The target is a DUF7768 domain-containing protein: MGIDKFNHEGYSDLTTYEALTNIHREEMAADKKAAYLPLVYVCSPYAGDIETNVKNAKRYSRFAVDENAIPVTPHLLYPQFMDDGNASEREMAMHFNYVLLGKCTEVWVFGGVISRGMAREISVAKKRRMKIRWFTQDLKEVGEYD

The starting antibody Fv, numbered sequentially along each chain: VH: QVQLQESGPGLVKPSETLSLTCTVSGFTSKSYHDHWVRQAPGKGLEWLGVISSNGDIEYNTPFTSRLTISVDTSKNQFSLKLSSVTAADTAVYYCARANTSGNYHWGQGTLVTVSS VL: EIVLTQSPDFQSVTPKEKVTITCRASHSVYYSLHWYQQKPDQSPKLLIKHADELQSGIPSRFSGSGSGTDFTLTINSLEAEDAATYYCQQEESVPLTFGQGTKLEIK

The two are predicted to dock like this:
Amino acid sequence: MGIDKFNHEGYSDLTTYEALTNIHREEMAADKKAAYLPLVYVCSPYAGDIETNVKNAKRYSRFAVDENAIPVTPHLLYPQFMDDGNASEREMAMHFNYVLLGKCTEVWVFGGVISRGMAREISVAKKRRMKIRWFTQDLKEVGEYD
Amino acid sequence: QVQLQESGPGLVKPSETLSLTCTVSGFTSKSYHDHWVRQAPGKGLEWLGVISSNGDIEYNTPFTSRLTISVDTSKNQFSLKLSSVTAADTAVYYCARANTSGNYHWGQGTLVTVSS
Amino acid sequence: EIVLTQSPDFQSVTPKEKVTITCRASHSVYYSLHWYQQKPDQSPKLLIKHADELQSGIPSRFSGSGSGTDFTLTINSLEAEDAATYYCQQEESVPLTFGQGTKLEIK
């Protein structure tokens, strides 16, 4: 798996080619690891005790980062500029959530109590046959909640 | 095995408060959603509201000013209060509990008649 | 509010025939559409959840299909005990809503 000695894309001598080949190999290895980070939908409560639920959603999102995943946590984002008290905007935000859910490869469900909104997201994930992982509020992986 | 039973007065005077309680037995899940649904004689089903095991409450829009749903977890009960009733509130009232997988368990229903 | 419109409102059917009931939603409910059977003086009985998931204890002659706005309940070989009123219900958006009902009678 050497690189072709023929210069392609502007290399002019063998020593420069060899140096760039080594750098390129290292960059591809790093890119390959980064390129395989799964995009995960963070499924956790929002409504009710919003302050606590937002604090927890941040913890869950940070956990996903620490586990080498790319978290998608729409309930940390949309409430910052969309009005939950407006029925039309709430419907729009729910639609955005389903679109983003459909772009993720996995759903990570946090906390032991499943809200109605979470139940709908889990149902969609099951219909799409997405990988679903289940965690306690303390970030321990468990089996599916009943 | 899972059983829900509605209880409360079957006759309520106009302008007073309709009060019902649903008692749940045989249910073991920690996550659930408790619903009230009613059906006027000869009519379709009308959803009134839900209280979830995490405390979230949602009401059907026409009822937001008159309806209160509450829970007593120590007794495995949840309740409905509908204030300022009229003859239009005469219906069979159902309680139902859903688990997170969408499995619904229904009570048998109780007829409440609003009449002077 | 998501309006569910069932068709037909009423159908008189010969036993062993195939029955199809449709439910159309005014907005997408994705897969959050359920089917209930209700016999006189009884509570509703869940037949199908999430568009196509047949409930335990429900005969295999019942099936559901669809997603988004268009859903179908099918009874492949009608039995006399299937005479009832059938409702679709959406659970995608609050308020939860039911279709107006479809009454099936036996000829």

Every structure and binding outcome here is computed rather than measured.

## Trial 1

Heavy S31 hydrogen-bonds to the target's backbone at G112 and I114, and heavy H33 does so at I114. Do heavy S31L and H33Y compromise binding?

Yes, predicted binding is compromised, and the starting design remains our baseline. No reliable pose emerges, but bulkier side chains may disrupt those bonds.

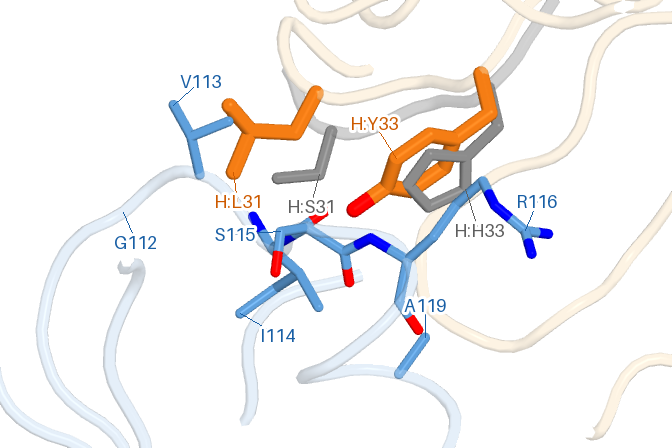
Heavy S31L and H33Y overlaid on the baseline pose near target G112 and I114, with old side chains gray, new ones orange and target residues blue. Each close-up shows one of several predicted models, with close polar atoms joined by dashes; the text counts only contacts that most of the models share.

## Trial 2

Heavy E58 grazes target R116, and light S32 grazes target R120. Do heavy E58D and light S32T leave the target bound more firmly?

No, less firmly, by prediction. The pose is uncertain, and such faint original contacts do not explain the loss.

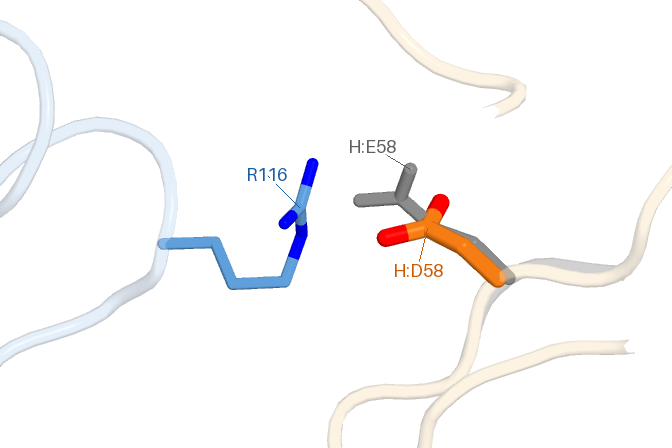
Heavy E58D overlaid on the baseline pose beside target R116.

## Trial 3

Heavy D56 rests against target A47. Is the heavy D56N version a better binder than the baseline?

No, it is predicted to be poorer. Its contacts are unresolved, but the replacement preserves size, so the negative charge probably matters.

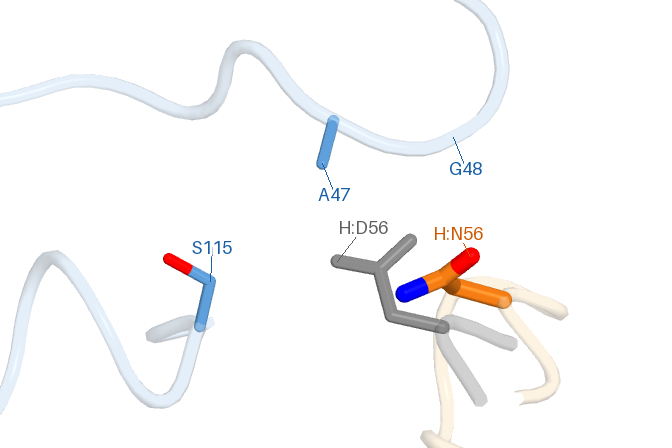
Heavy D56N near target A47, G48 and S115.

## Trial 4

Light E91 forms a salt bridge with target R116, while light S32 skims target R120. If the baseline acquires light S32Q and E91V, which way does binding move?

Downward, the model suggests, with no dependable pose. Losing the bridge is a plausible cause, though neither replacement is tested alone.

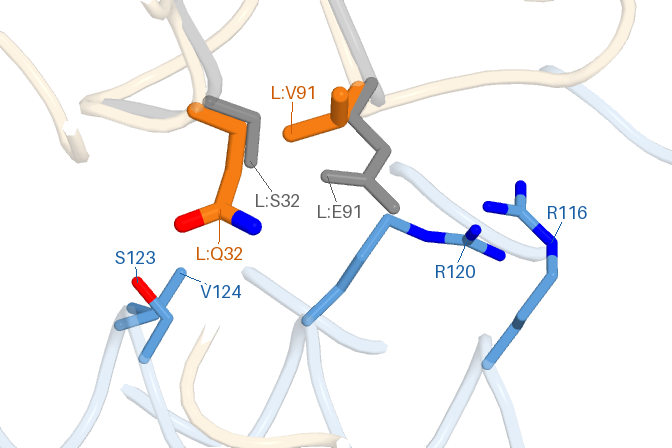
Light S32Q and E91V overlaid on the baseline pose near target R116 and R120.

## Trial 5

Besides bonding to the target's backbone, heavy H33 lies against target S115 and R116. Is heavy H33R a help, a hindrance, or neither?

A predicted hindrance. The placement is unclear, but a long, positive side chain may crowd or repel target R116.

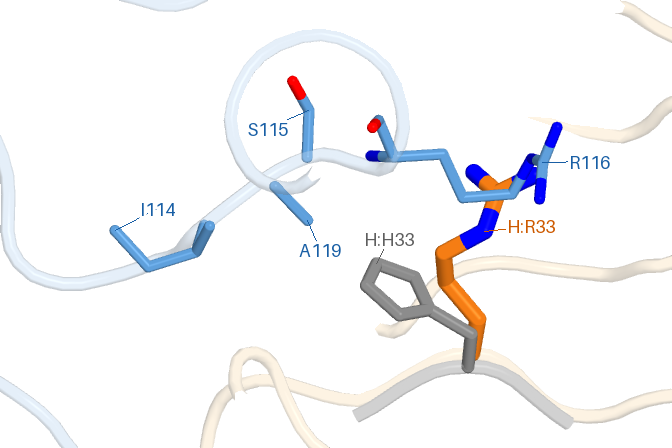
Heavy H33R overlaid on the baseline pose near target I114 and R116.

## Trial 6

Light Y30 hydrogen-bonds to target H95, light E92 to target Y98, and both lean on that tyrosine. What do light Y30T and E92G do to binding?

They impair modelled binding and leave the pose unsettled. Both shrink, probably leaving target Y98 less covered.

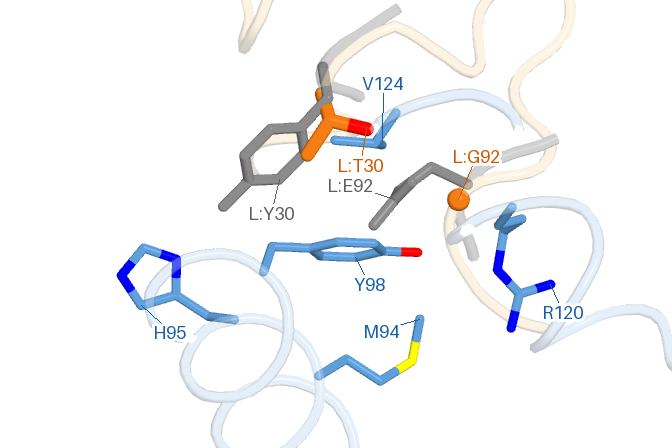
Light Y30T and E92G near target H95, Y98 and R120.

## Trial 7

Heavy N54 touches target V113, while heavy T100 touches target I114 and bonds to the backbone of target D146. Do heavy N54R and T100F weaken binding?

Yes, computed binding weakens. Both add bulk, although without a trustworthy pose, crowding is only a guess.

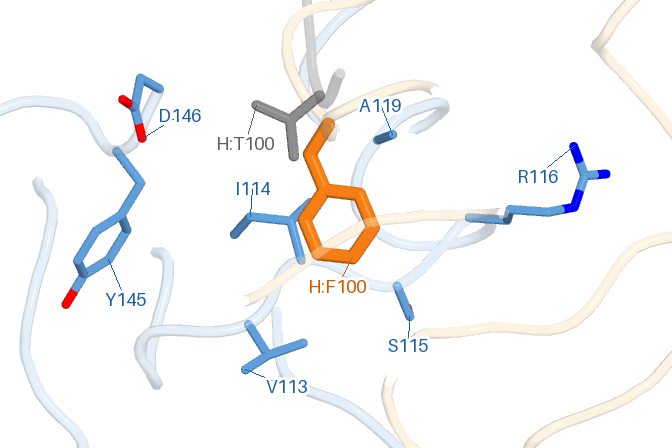
Heavy T100F overlaid on the baseline pose near target I114 and D146.

## Trial 8

Light E91 pairs with target R116, and light E92 bonds to target Y98 and R120. Do light E91I and E92N tighten the hold?

No, the predicted hold loosens. New contacts cannot be assigned, but removing two negative charges beside two arginines plausibly costs attraction.

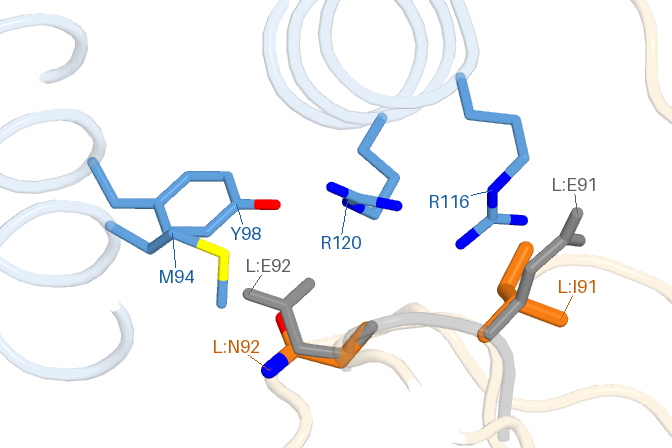
Light E91I and E92N overlaid on the baseline pose near target Y98, R116 and R120.

## Trial 9

Heavy H33 and light E92 hydrogen-bond to target I114 and Y98, respectively. Do heavy H33Q and light E92Q make a better binder?

No, a poorer one is expected, and its pose is doubtful. Glutamine can hydrogen-bond too, so the missing ring or charge may matter.

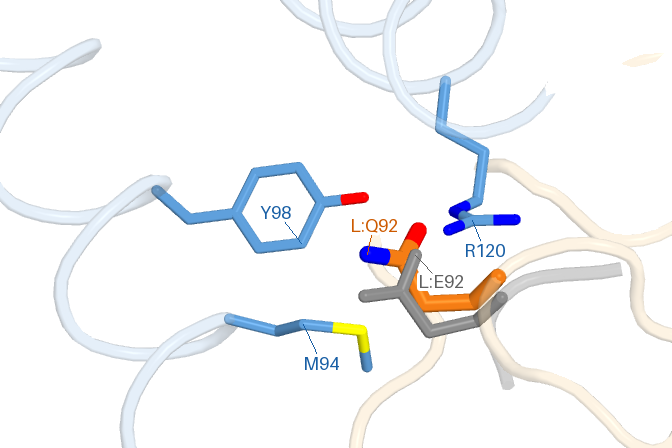
Light E92Q overlaid on the baseline pose near target Y98 and R120.

## Trial 10

Heavy V50 sits against target R116. Where does binding go with heavy V50Y?

Downward, by prediction. The model finds no convincing arrangement; perhaps the ring needs more room than valine leaves.

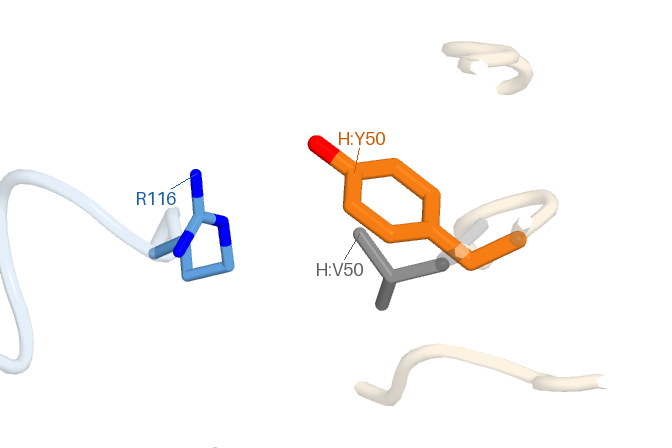
Heavy V50Y beside target R116.

## Trial 11

Heavy S29 hydrogen-bonds to target D146, and heavy E58 just reaches target R116. What is your verdict on heavy S29R with E58Y?

A hindrance to computed binding, with no secure pose. Arginine could in principle pair with aspartate, but added bulk or the lost acid may outweigh that.

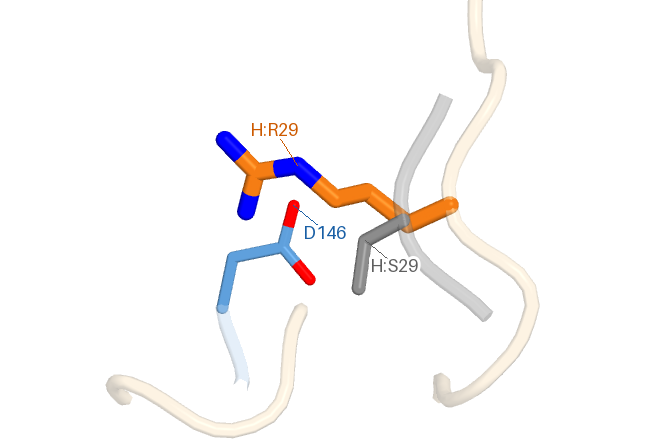
Heavy S29R overlaid on the baseline pose beside target D146.

## Trial 12

Heavy S52 brushes target R116, and heavy D56 contacts target A47. What do heavy S52E and D56E do to binding?

They greatly enhance predicted binding, and both enter the baseline. Heavy E52 lies along target R116, forming a salt bridge and bonding to its backbone, while heavy E56 bonds to the backbone of target G48.

Light E91 loses its bridge to target R116, heavy S31 its bond to target G112, and heavy H33 its contact with target S115. Glutamate's reach and charge apparently more than compensate, though we cannot divide the credit.

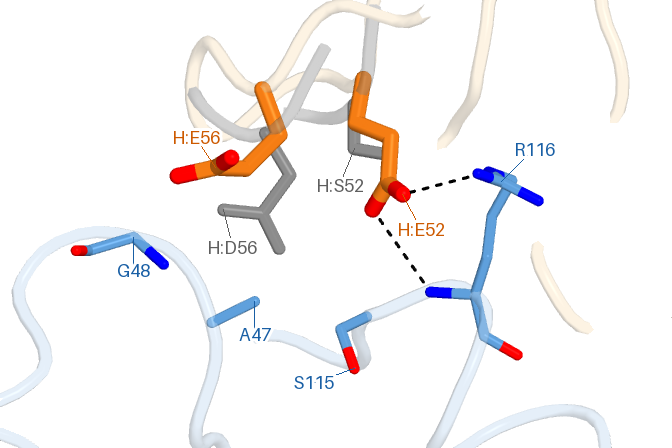
Heavy S52E and D56E near target A47, G48 and R116.

## Trial 13

Light Y30 and E92 still engage target H95 and Y98, and light E92 now also forms a salt bridge with target R120. Do light Y30H and E92D compromise binding?

Yes, modelled binding suffers, so neither stays. Light H30 lacks the bond to target H95. Light D92 keeps its hydrogen bonds but loses the bridge and the packing against target Y98, and heavy E56 loses its bond to target G48. The shorter side chains probably lack the necessary reach.

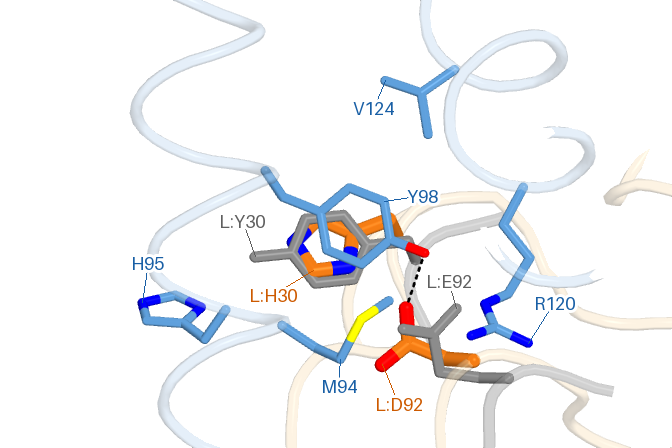
Light Y30H and E92D near target H95, Y98 and R120.

## Trial 14

Heavy T100 presses against target I114. Does heavy T100G leave the target bound more firmly?

Yes, more firmly in the prediction, and this becomes the baseline. Glycine only skims target I114, A119 and D146, while contacts from heavy V50 to target R116 and light H27 to target E91 disappear. The contacts do not explain the gain; the loop may simply settle more easily.

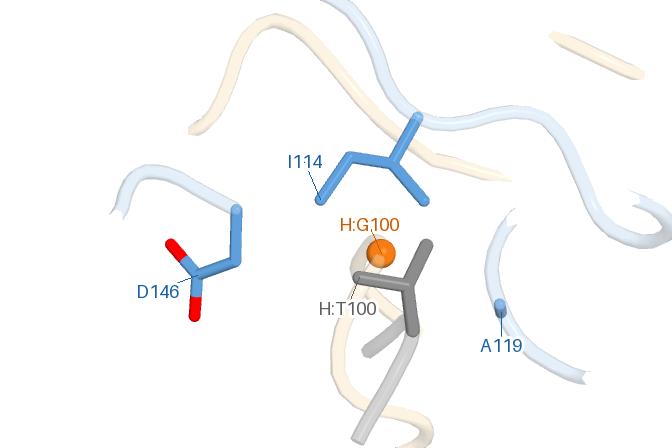
Heavy T100G near target I114, A119 and D146.

## Trial 15

Heavy G100 scarcely meets the target, and heavy S101 rests on target D146. Do heavy G100S and S101K make a better binder?

Yes, a better one is predicted, and both are kept. Heavy S100 nestles against target I114, and heavy K101 forms a salt bridge with target E144. The heavy V50 and light H27 contacts return, while light Y31 leaves target V124. Gentle packing, the charge pair or both may be responsible.

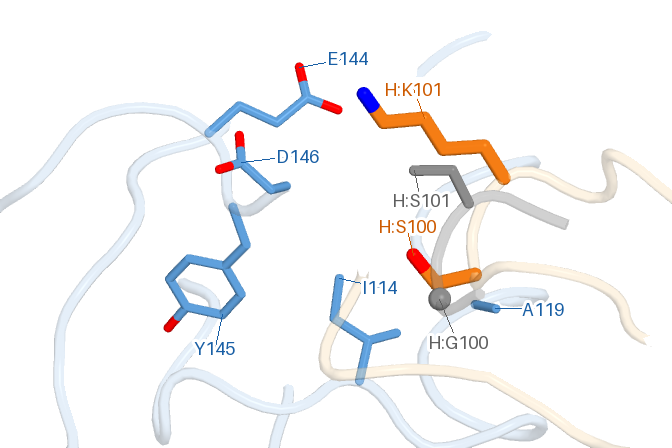
Heavy G100S and S101K near target I114, E144 and D146.

## What the target wants

The best design carries heavy S52E, D56E, T100S and S101K, and is predicted to bind far better than the start: VH: QVQLQESGPGLVKPSETLSLTCTVSGFTSKSYHDHWVRQAPGKGLEWLGVIESNGEIEYNTPFTSRLTISVDTSKNQFSLKLSSVTAADTAVYYCARANSKGNYHWGQGTLVTVSS VL: EIVLTQSPDFQSVTPKEKVTITCRASHSVYYSLHWYQQKPDQSPKLLIKHADELQSGIPSRFSGSGSGTDFTLTINSLEAEDAATYYCQQEESVPLTFGQGTKLEIK

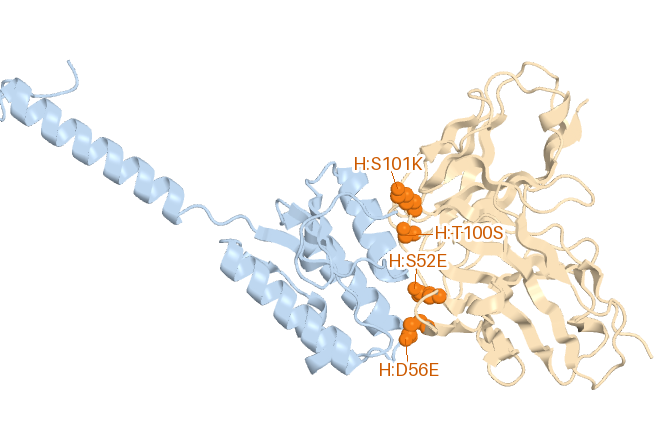
The final complex, with the target pale blue, the binder pale orange and side chains differing from the start as orange spheres.

The predictions favor long acidic side chains: heavy E52 at target R116, heavy E56 at the backbone of target G48, and light E92 at target Y98 and R120. Light D52 and E53, never varied, pair with target K127. Also favored are a small residue at heavy 100, with lysine beside it facing target E144, and light Y30 spanning target H95 and Y98. Most of these preferences rest on paired replacements.

Around target I114 and R116, the predictions favor keeping heavy S31, H33 and V50. They argue against adding bulk there, neutralizing heavy 56, or shortening light Y30 and E92.